Reading a nanobody interface on an anticodon binding domain

The surface this nanobody covers belongs to an anticodon binding domain protein from Rhabditida. It is a hydrophobic patch between a helix and neighboring strands and loops, rimmed with charged side chains. Structures and outcomes here are all computed, with nothing measured.

Target: MVDLRFNTTFQAKIIRIHESVNAYAREVKNKLYSEGFEVEFDEYCPDTLNKQIRRAMQAQFNFILVVGQKEMKNSTVNVRTRDNQGRREVHLDELIAIFRRLEAEYTKECDVLPF

Starting nanobody: QVQLVESGGGLVQPGGSLRLSCAASGSIFSRNTHGWYRQAPGKQRELVAHIINPDLIVYADSVKGRFTISRDNAKNTVYLQMNSLKPEDTAVYYCNEYSYRRSGSSSGDYDAYESWGQGTQVTVSS

Modelled complex:
């Protein structure tokens, strides 16, 4: 199957640590969206960070992208997978390349040539 | 099982050069992200460089223009060419490999996979 941009092979949610980085979180969302990746960001969510992460995992997001002051300064996101094992700061350009690779790998799996 | 083995470290004078190698042992070399990190005594481990493919390489600001990361996919090897070395480059250099893969039969689930080498010492001193 060729994955279309609006048929999600994965779903990501951006969670900002503090409202002071809302503009950066919006920039991350817009950049990912311009690259064809639909990501969610609730700019005005009143929940605590841990509650937002837990709810995103319950809502079946595959990737949770946490951003705070460190990430804004470094142009990065802190990437977590659904099982919350391991946390890794990833530059935004690298994240885009990773997402494109995951799309390509998904297409190969559908063509019965798994990696 | 993937194992990463660094080599090429050593003692070098300021202004000198070293080339680090990181060989991935195993029968499969995937299109994972590869990188080099370093840790000086009393400091946190920091990124030096990442390579995802020939067209996307990220360097720490402190090494831009002096260090070059590259990969040889046929040899399952990642390189770090270090030129114009300075005493502040003294550290243990670690090779890193990471990727995200779909897991199990659950549609849309991904797991993170990461491996580290044991490190190679680089010492820059007169």
């Amino acid at each position: 199957m060729v994955d279309l941009r609006f048929n999600t092979t994965f779903q990501a949610k951006i969670i900002r640590i503090h409202e002071s980085v809302n503009a950066y979180a919006r920039e991350v969302k817009n950049k990912l969206y311009s690259e064809g990746f639909e990501v969610e960001f609730d700019e005005y969510c009143p929940d605590t960070l841990n509650k937002q992460i837990r709810r995103a995992m319950q809502a079946q997001f595959n990737f949770i992208l946490v951003v705070g002051q460190k990430e804004m300064k470094n142009s990065t996101v802190n990437v977590r997978t659904r099982d919350n094992q391991g946390r890794r700061e990833v530059h935004l350009d690298e994240l885009i390349a990773i997402f494109r690779r995951l799309e390509a790998e998904y297409t190969k799996e559908c063509d019965v040539l798994p990696f | 099982q993937v194992q990463l083995v660094e080599s090429g470290g050593g003692l070098v004078q300021p202004g000198g050069s070293l080339r680090l190698s990181c060989a991935a042992s195993g029968s499969i070399f995937s299109r994972n992200t590869h990188g080099w990190y370093r840790q000086a005594p009393g400091k946190q481990r920091e990124l030096v460089a990442h390579i995802i493919n020939p067209d996307l390489i990220v360097y720490a600001d402190s090494v831009k223009g002096r260090f070059t990361i590259s990969r040889d996919n046929a040899k399952n090897t990642v390189y770090l060419q270090m030129n114009s070395l300075k005493p502040e480059d003294t550290a243990v250099y670690y090779c890193n490999e990471y990727s995200y893969r779909r897991s199990g039969s659950s549609s849309g689930d991904y797991d993170a996979y990461e491996s580290w080498g044991q490190g190679t010492q680089v010492t820059v001193s007169s």

Numbering runs sequentially along each chain, without an antibody scheme. Swaps are always in the binder, and each candidate is built on the running best, initially the starting design.

The first candidate carries Y100G and Y110F in CDR3. Binder Tyr100 rests on target Phe63, Val79, Thr81, Ile98 and Leu102, and binder Tyr110 on target Phe10, Asn62, Phe63 and Leu102. Given these swaps, the variant is expected to fall far short of the running best. No reliable pose emerges. Glycine removes a whole ring from the patch, making it the likelier culprit.

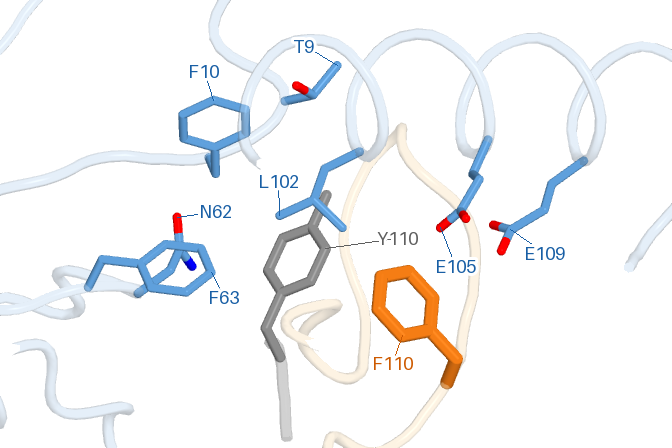
Y110F laid onto the earlier pose near target Phe10 and Phe63, with the old side chain gray, the new one orange and target residues blue. Here and below, any dashes link polar atoms that lie close in one sampled model; the description keeps to bonds found in a majority of the models.

Next come R102K and E114S, also in CDR3. Binder Arg102 lies against target Tyr106 and pairs with target Glu109, while binder Glu114 pairs with target Arg88. Introduce both and you get a steep predicted decline in binding. The model cannot place the binder confidently. Lysine keeps its charge but serine has none, so the lost Arg88 salt bridge may matter more.

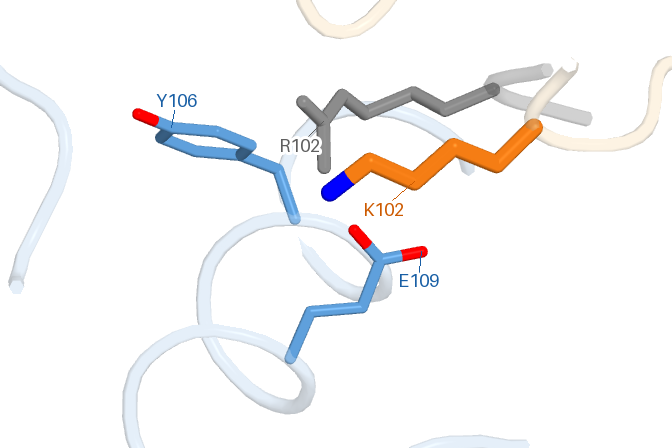
R102K laid onto the earlier pose beside target Tyr106 and Glu109.

Now take T33S in CDR1 and Y98E in CDR3. Binder Thr33 grazes target Ile98 and Arg101, and binder Tyr98 leans on target Arg88 and Ile98. The way I read the prediction, this is a large loss for binding. The pose is uncertain, and glutamate probably makes a poor cover for hydrophobic Ile98.

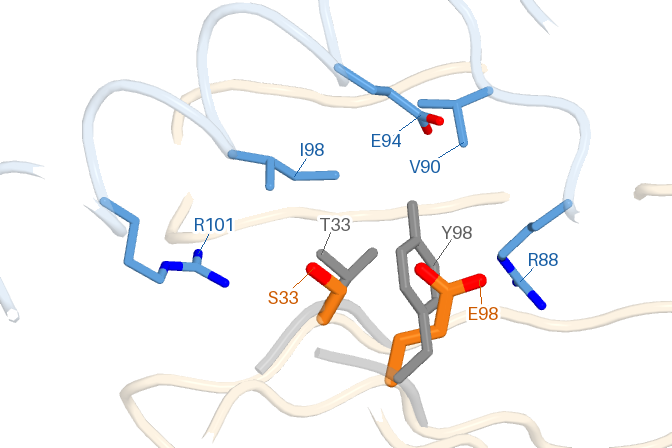
Y98E and T33S laid onto the earlier pose near target Arg88 and Ile98.

Another candidate combines R101W and Y110F. Binder Arg101 has no steady partner, and binder Tyr110 sits against target Phe10 and Phe63. This variant is predicted to be better able to bind, and becomes the running best. Phe110 keeps the tyrosine's contacts, while Trp101 only brushes target Leu102. Binder Tyr98, Ser99 and Tyr100 gain hydrogen bonds to target Glu94, Arg101 and the Gly86 backbone, respectively, though the Glu109 salt bridge and Tyr100's contact with Leu102 go. Shedding a hydroxyl may suit this greasy site, but neither swap is isolated.

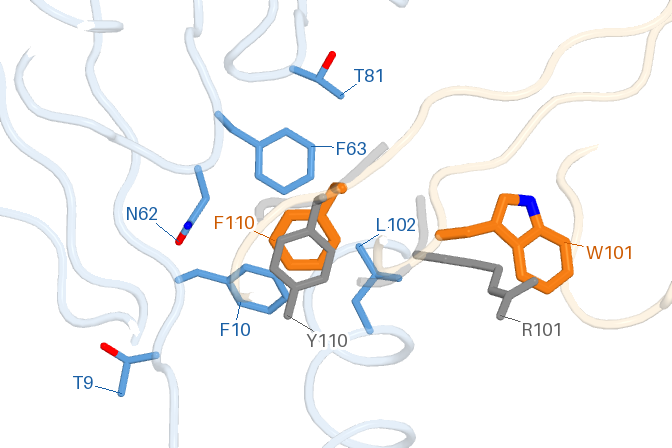
Y110F and R101W near target Phe10, Phe63 and Leu102.

In CDR2 we have L56Y and V58T. Binder Leu56 touches target Asp93 and Glu94, and binder Val58 touches Glu94. Against the target, these make for a worse binder in the model. Tyr56 retains both contacts, but Thr58 scarcely reaches Glu94, suggesting weaker packing along the helix.

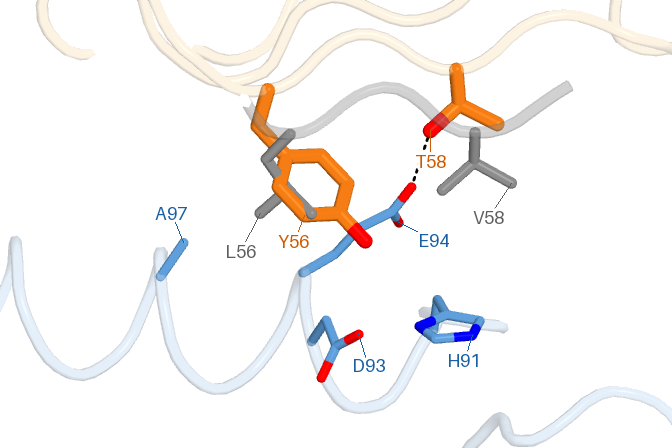
L56Y and V58T beside target Asp93 and Glu94.

Consider L56N with E114W, where the binder's leucine meets target Asp93 and Glu94 and its glutamate pairs with target Arg88. Assessed computationally, the candidate badly underperforms the running best. It finds no dependable pose, plausibly because it gives up both nonpolar packing and a salt bridge.

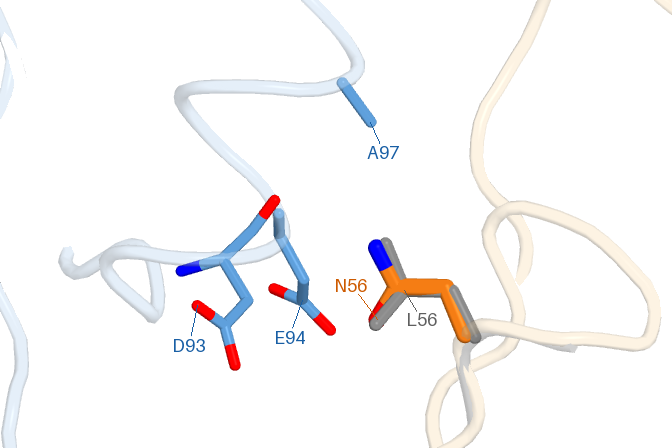
L56N laid onto the earlier pose near target Asp93 and Glu94.

The next swaps are T33S, S99G and D109S. Binder Thr33 skims target Ile98, Ser99 hydrogen bonds to target Arg101, and Asp109 pairs with target Arg82. Given all three, binding is expected to fall well below the running best. The placement is unreliable. Two polar links are removed, and glycine may also loosen CDR3.

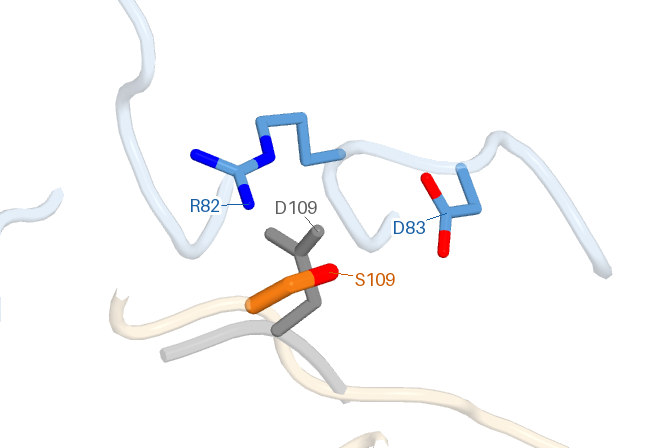
D109S beside target Arg82 and Asp83.

Then come S99T, R102F and D109I. Binder Ser99 and Asp109 hold those same partners, and binder Arg102 contacts target Tyr106 and hydrogen bonds to the target's Leu102 backbone. Introduce the trio and the model gives a decline in binding. Thr99 keeps its hydrogen bond, Phe102 lies on target Leu102 and Tyr106, and Ile109 meets target Thr8. The new packing apparently fails to repay the lost polar bonds.

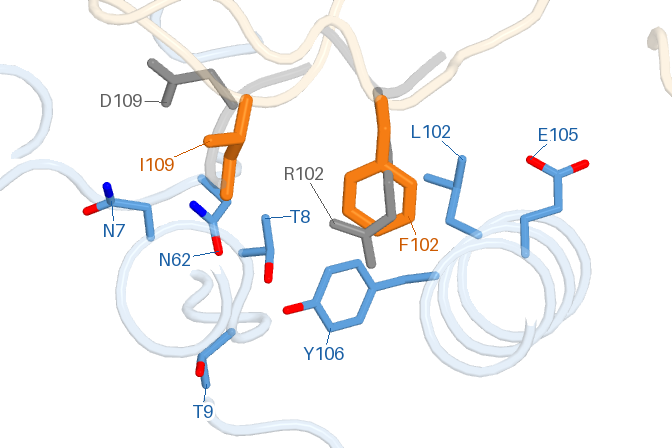
R102F and D109I near target Thr8, Leu102 and Tyr106.

Take V58I and E114D, whose original residues touch target Glu94 and Arg88, respectively. As I read the model, this is a gain for binding, and both swaps carry forward. Ile58 now also reaches target His91, and Asp114 preserves the salt bridge, though binder Arg31 loses its backbone hydrogen bond to target Arg101. Extra packing with the charge retained is a plausible explanation.

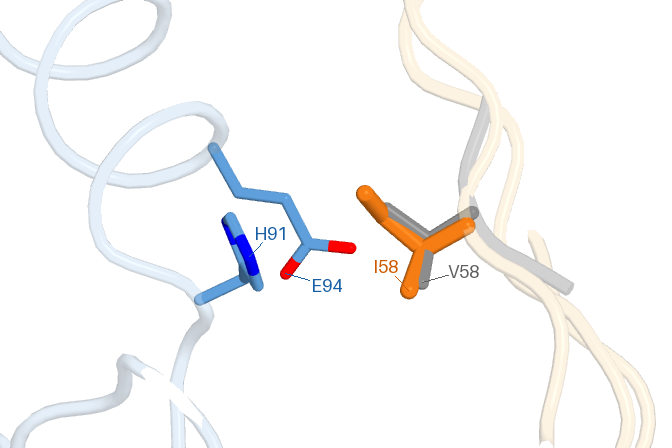
V58I beside target His91 and Glu94.

Next are L56I, D109S and F110L. Binder Leu56 touches target Asp93, Asp109 pairs with target Arg82, and Phe110 nestles against target Phe10 and Phe63. This candidate is predicted to be far less able to bind. No convincing pose forms. Leucine may fill the aromatic site poorly, but the missing salt bridge could also be responsible.

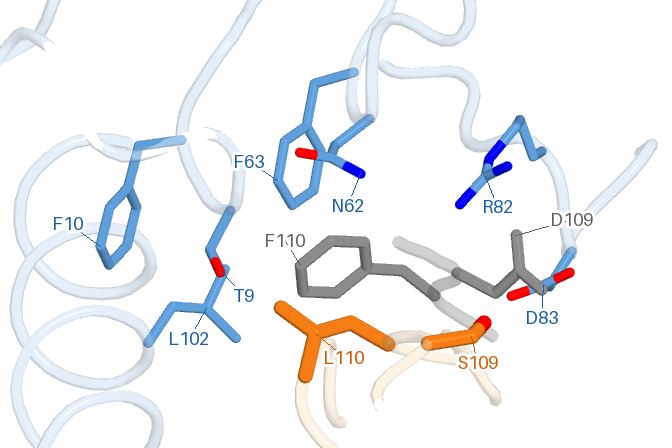
F110L and D109S near target Phe10, Phe63 and Arg82.

Now try Y100G, W101S and D109L. Binder Tyr100 covers the hydrophobic patch, Trp101 brushes target Arg101 and Leu102, and Asp109 pairs with target Arg82. Against the target, these make for a much worse predicted binder. The pose is again unresolved, as with the earlier Y100G, which fits a need for that ring.

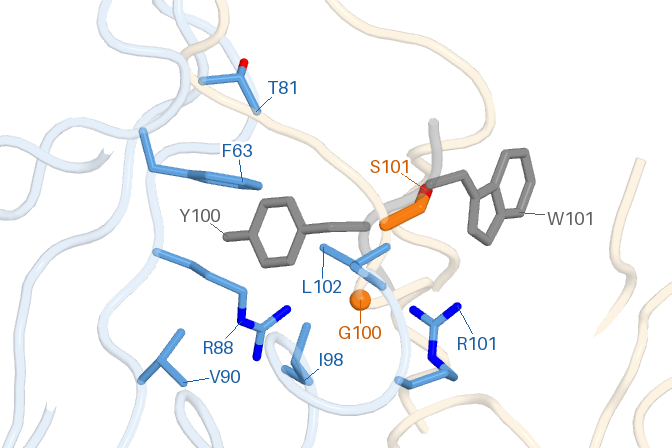
Y100G and W101S laid onto the earlier pose near target Phe63, Ile98 and Leu102.

Y98D and S99T follow. Binder Tyr98 lies on target Arg88 and Ile98 and hydrogen bonds to target Glu94, while binder Ser99 bonds to target Arg101. Assessed in the model, the pair falls far behind the running best, with no trustworthy pose. Thr99 kept its bond earlier, so suspicion falls on aspartate, which removes the ring and puts negative charge near Glu94.

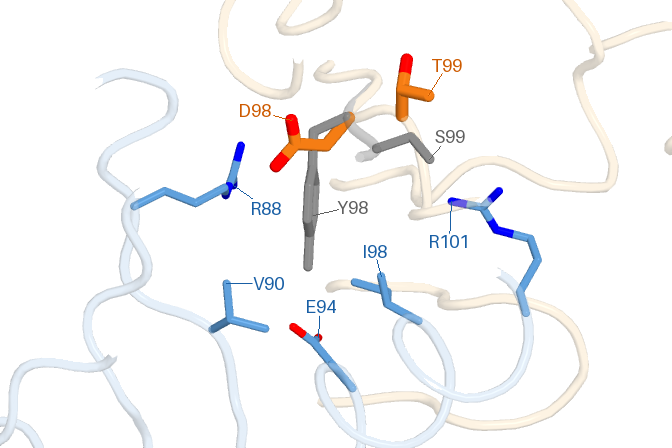
Y98D and S99T laid onto the earlier pose near target Arg88, Glu94 and Arg101.

Another candidate brings R31L, Y98H and S107G. Binder Arg31 in CDR1 pairs with target Glu105 close to target Arg101, Tyr98 has the contacts just described, and Ser107 has no steady partner. Given these swaps, binding is expected to drop sharply. The complex cannot be modelled confidently. A salt bridge is removed, and histidine may be too short to replace tyrosine.

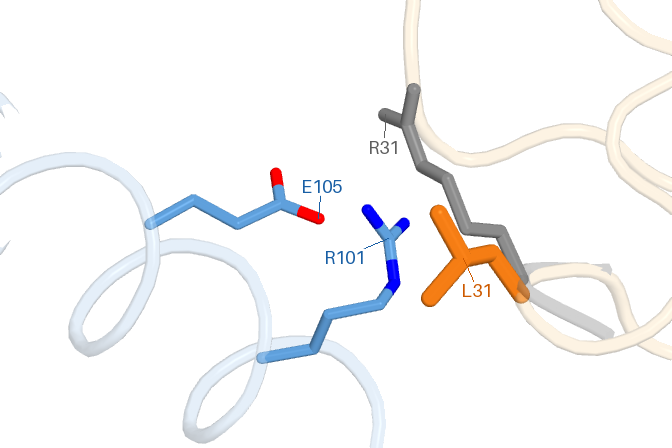
R31L laid onto the earlier pose beside target Arg101 and Glu105.

Consider L56N and S107R, with binder Leu56 on target Asp93 and Ser107 free. Introduce them and you get a large computed decline in binding. The pose shifts, with Asn56 on target Ala97 and Arg107 on target Tyr106. Binder Tyr100 leaves target Phe63, and binder Tyr98 and Ser99 lose their hydrogen bonds. The new contacts seem to come at the core's expense.

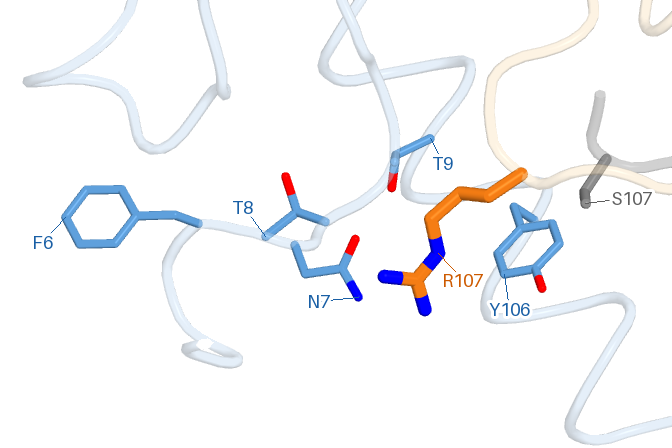
S107R near target Thr8, Thr9 and Tyr106.

Next we have G108I and D114L. The backbone of binder Gly108 hydrogen bonds to target Asn62, and binder Asp114 pairs with target Arg88. I read the prediction as a heavy loss for binding. No settled pose appears. Isoleucine may crowd the loop, and leucine cannot answer the arginine's charge.

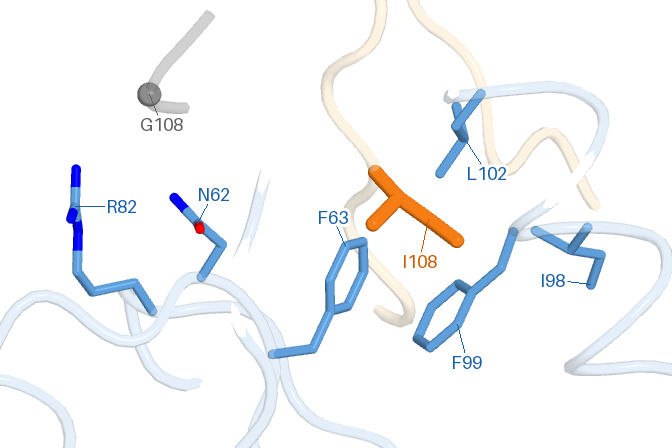
G108I laid onto the earlier pose near target Asn62 and Phe63.

Now come W101R, A112S and Y113S in CDR3. Binder Trp101 grazes target Arg101 and Leu102, Ala112 touches target Gly86, and Tyr113 has no lasting contact. The variant is predicted to be better able to bind, and becomes the running best. Ser112 hydrogen bonds to target Asn84, which may help, while the other two new residues contribute little contact. Binder Arg31 regains its backbone bond as binder Ser99 and Tyr100 each lose a hydrogen bond. The reversal at 101 suggests tryptophan was dispensable.

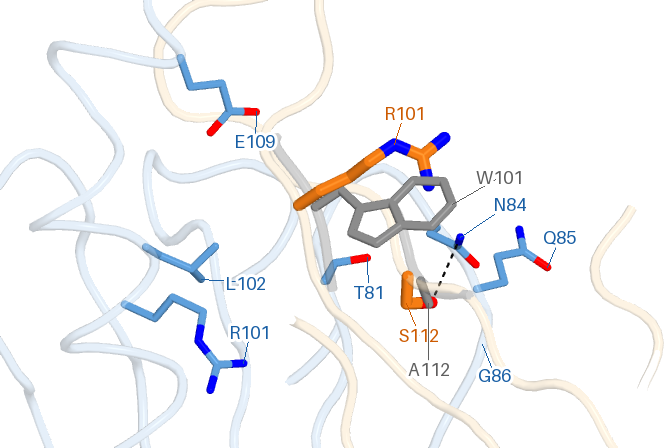
A112S and W101R near target Asn84, Gly86 and Leu102.

Take Y98F, Y100F and F110Y. Binder Tyr98 touches target Arg88, Val90 and Ile98 and bonds to target Glu94, while binder Tyr100 and Phe110 cover the hydrophobic patch. Against the target, these make for a far worse modelled binder. Positions 100 and 110 keep their packing, but Phe98 retains only Arg88, and the backbone bond from 110 to target Thr81 disappears. The missing hydroxyl at 98 is a likely contributor, though it is not tested alone.

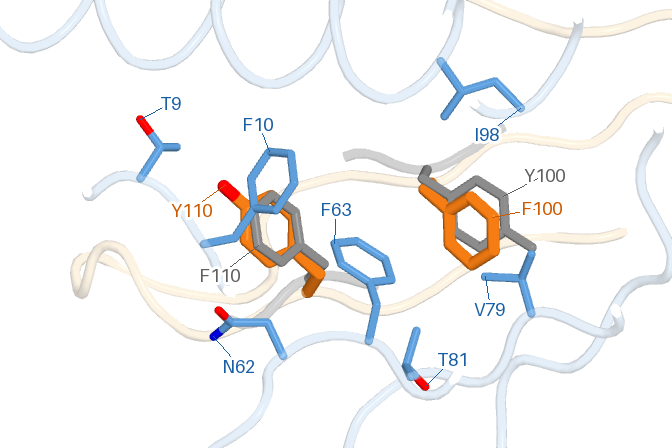
Y100F and F110Y near target Phe10, Phe63 and Ile98.

The best design overall carries V58I, Y110F, A112S, Y113S and E114D, with position 101 back to arginine. It is predicted to bind far better than the start, with a confidently modelled interface.

Final nanobody: QVQLVESGGGLVQPGGSLRLSCAASGSIFSRNTHGWYRQAPGKQRELVAHIINPDLIIYADSVKGRFTISRDNAKNTVYLQMNSLKPEDTAVYYCNEYSYRRSGSSSGDFDSSDSWGQGTQVTVSS

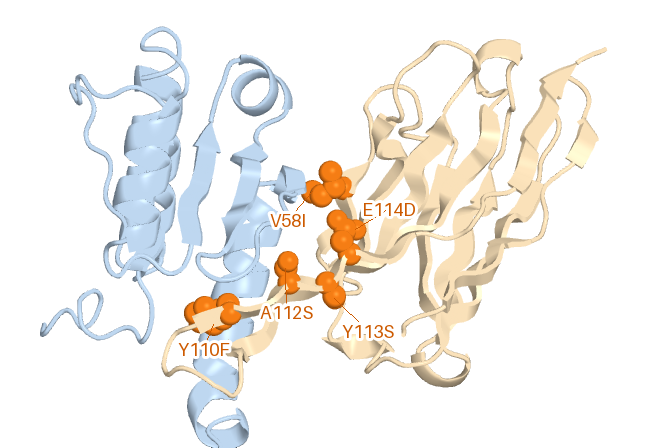
The final complex, with the target pale blue, the binder pale orange and side chains that differ from the start as orange spheres.

What the predictions favor is an aromatic CDR3 core: Tyr98 reaching target Glu94 and Ile98, Tyr100 over target Phe63 and Val79, and Phe110 against target Phe10 and Leu102. Around it, they favor binder acids at 109 and 114 facing target Arg82 and Arg88, arginines at 31 and 102, glycine at 108 and serine at 112. In CDR2, they favor nonpolar Leu56 and Ile58 along the target helix. They disfavor shrinking or charging the core rings, neutralizing either acid and making the CDR2 pair polar. Since every candidate combines swaps, each of these preferences remains an inference.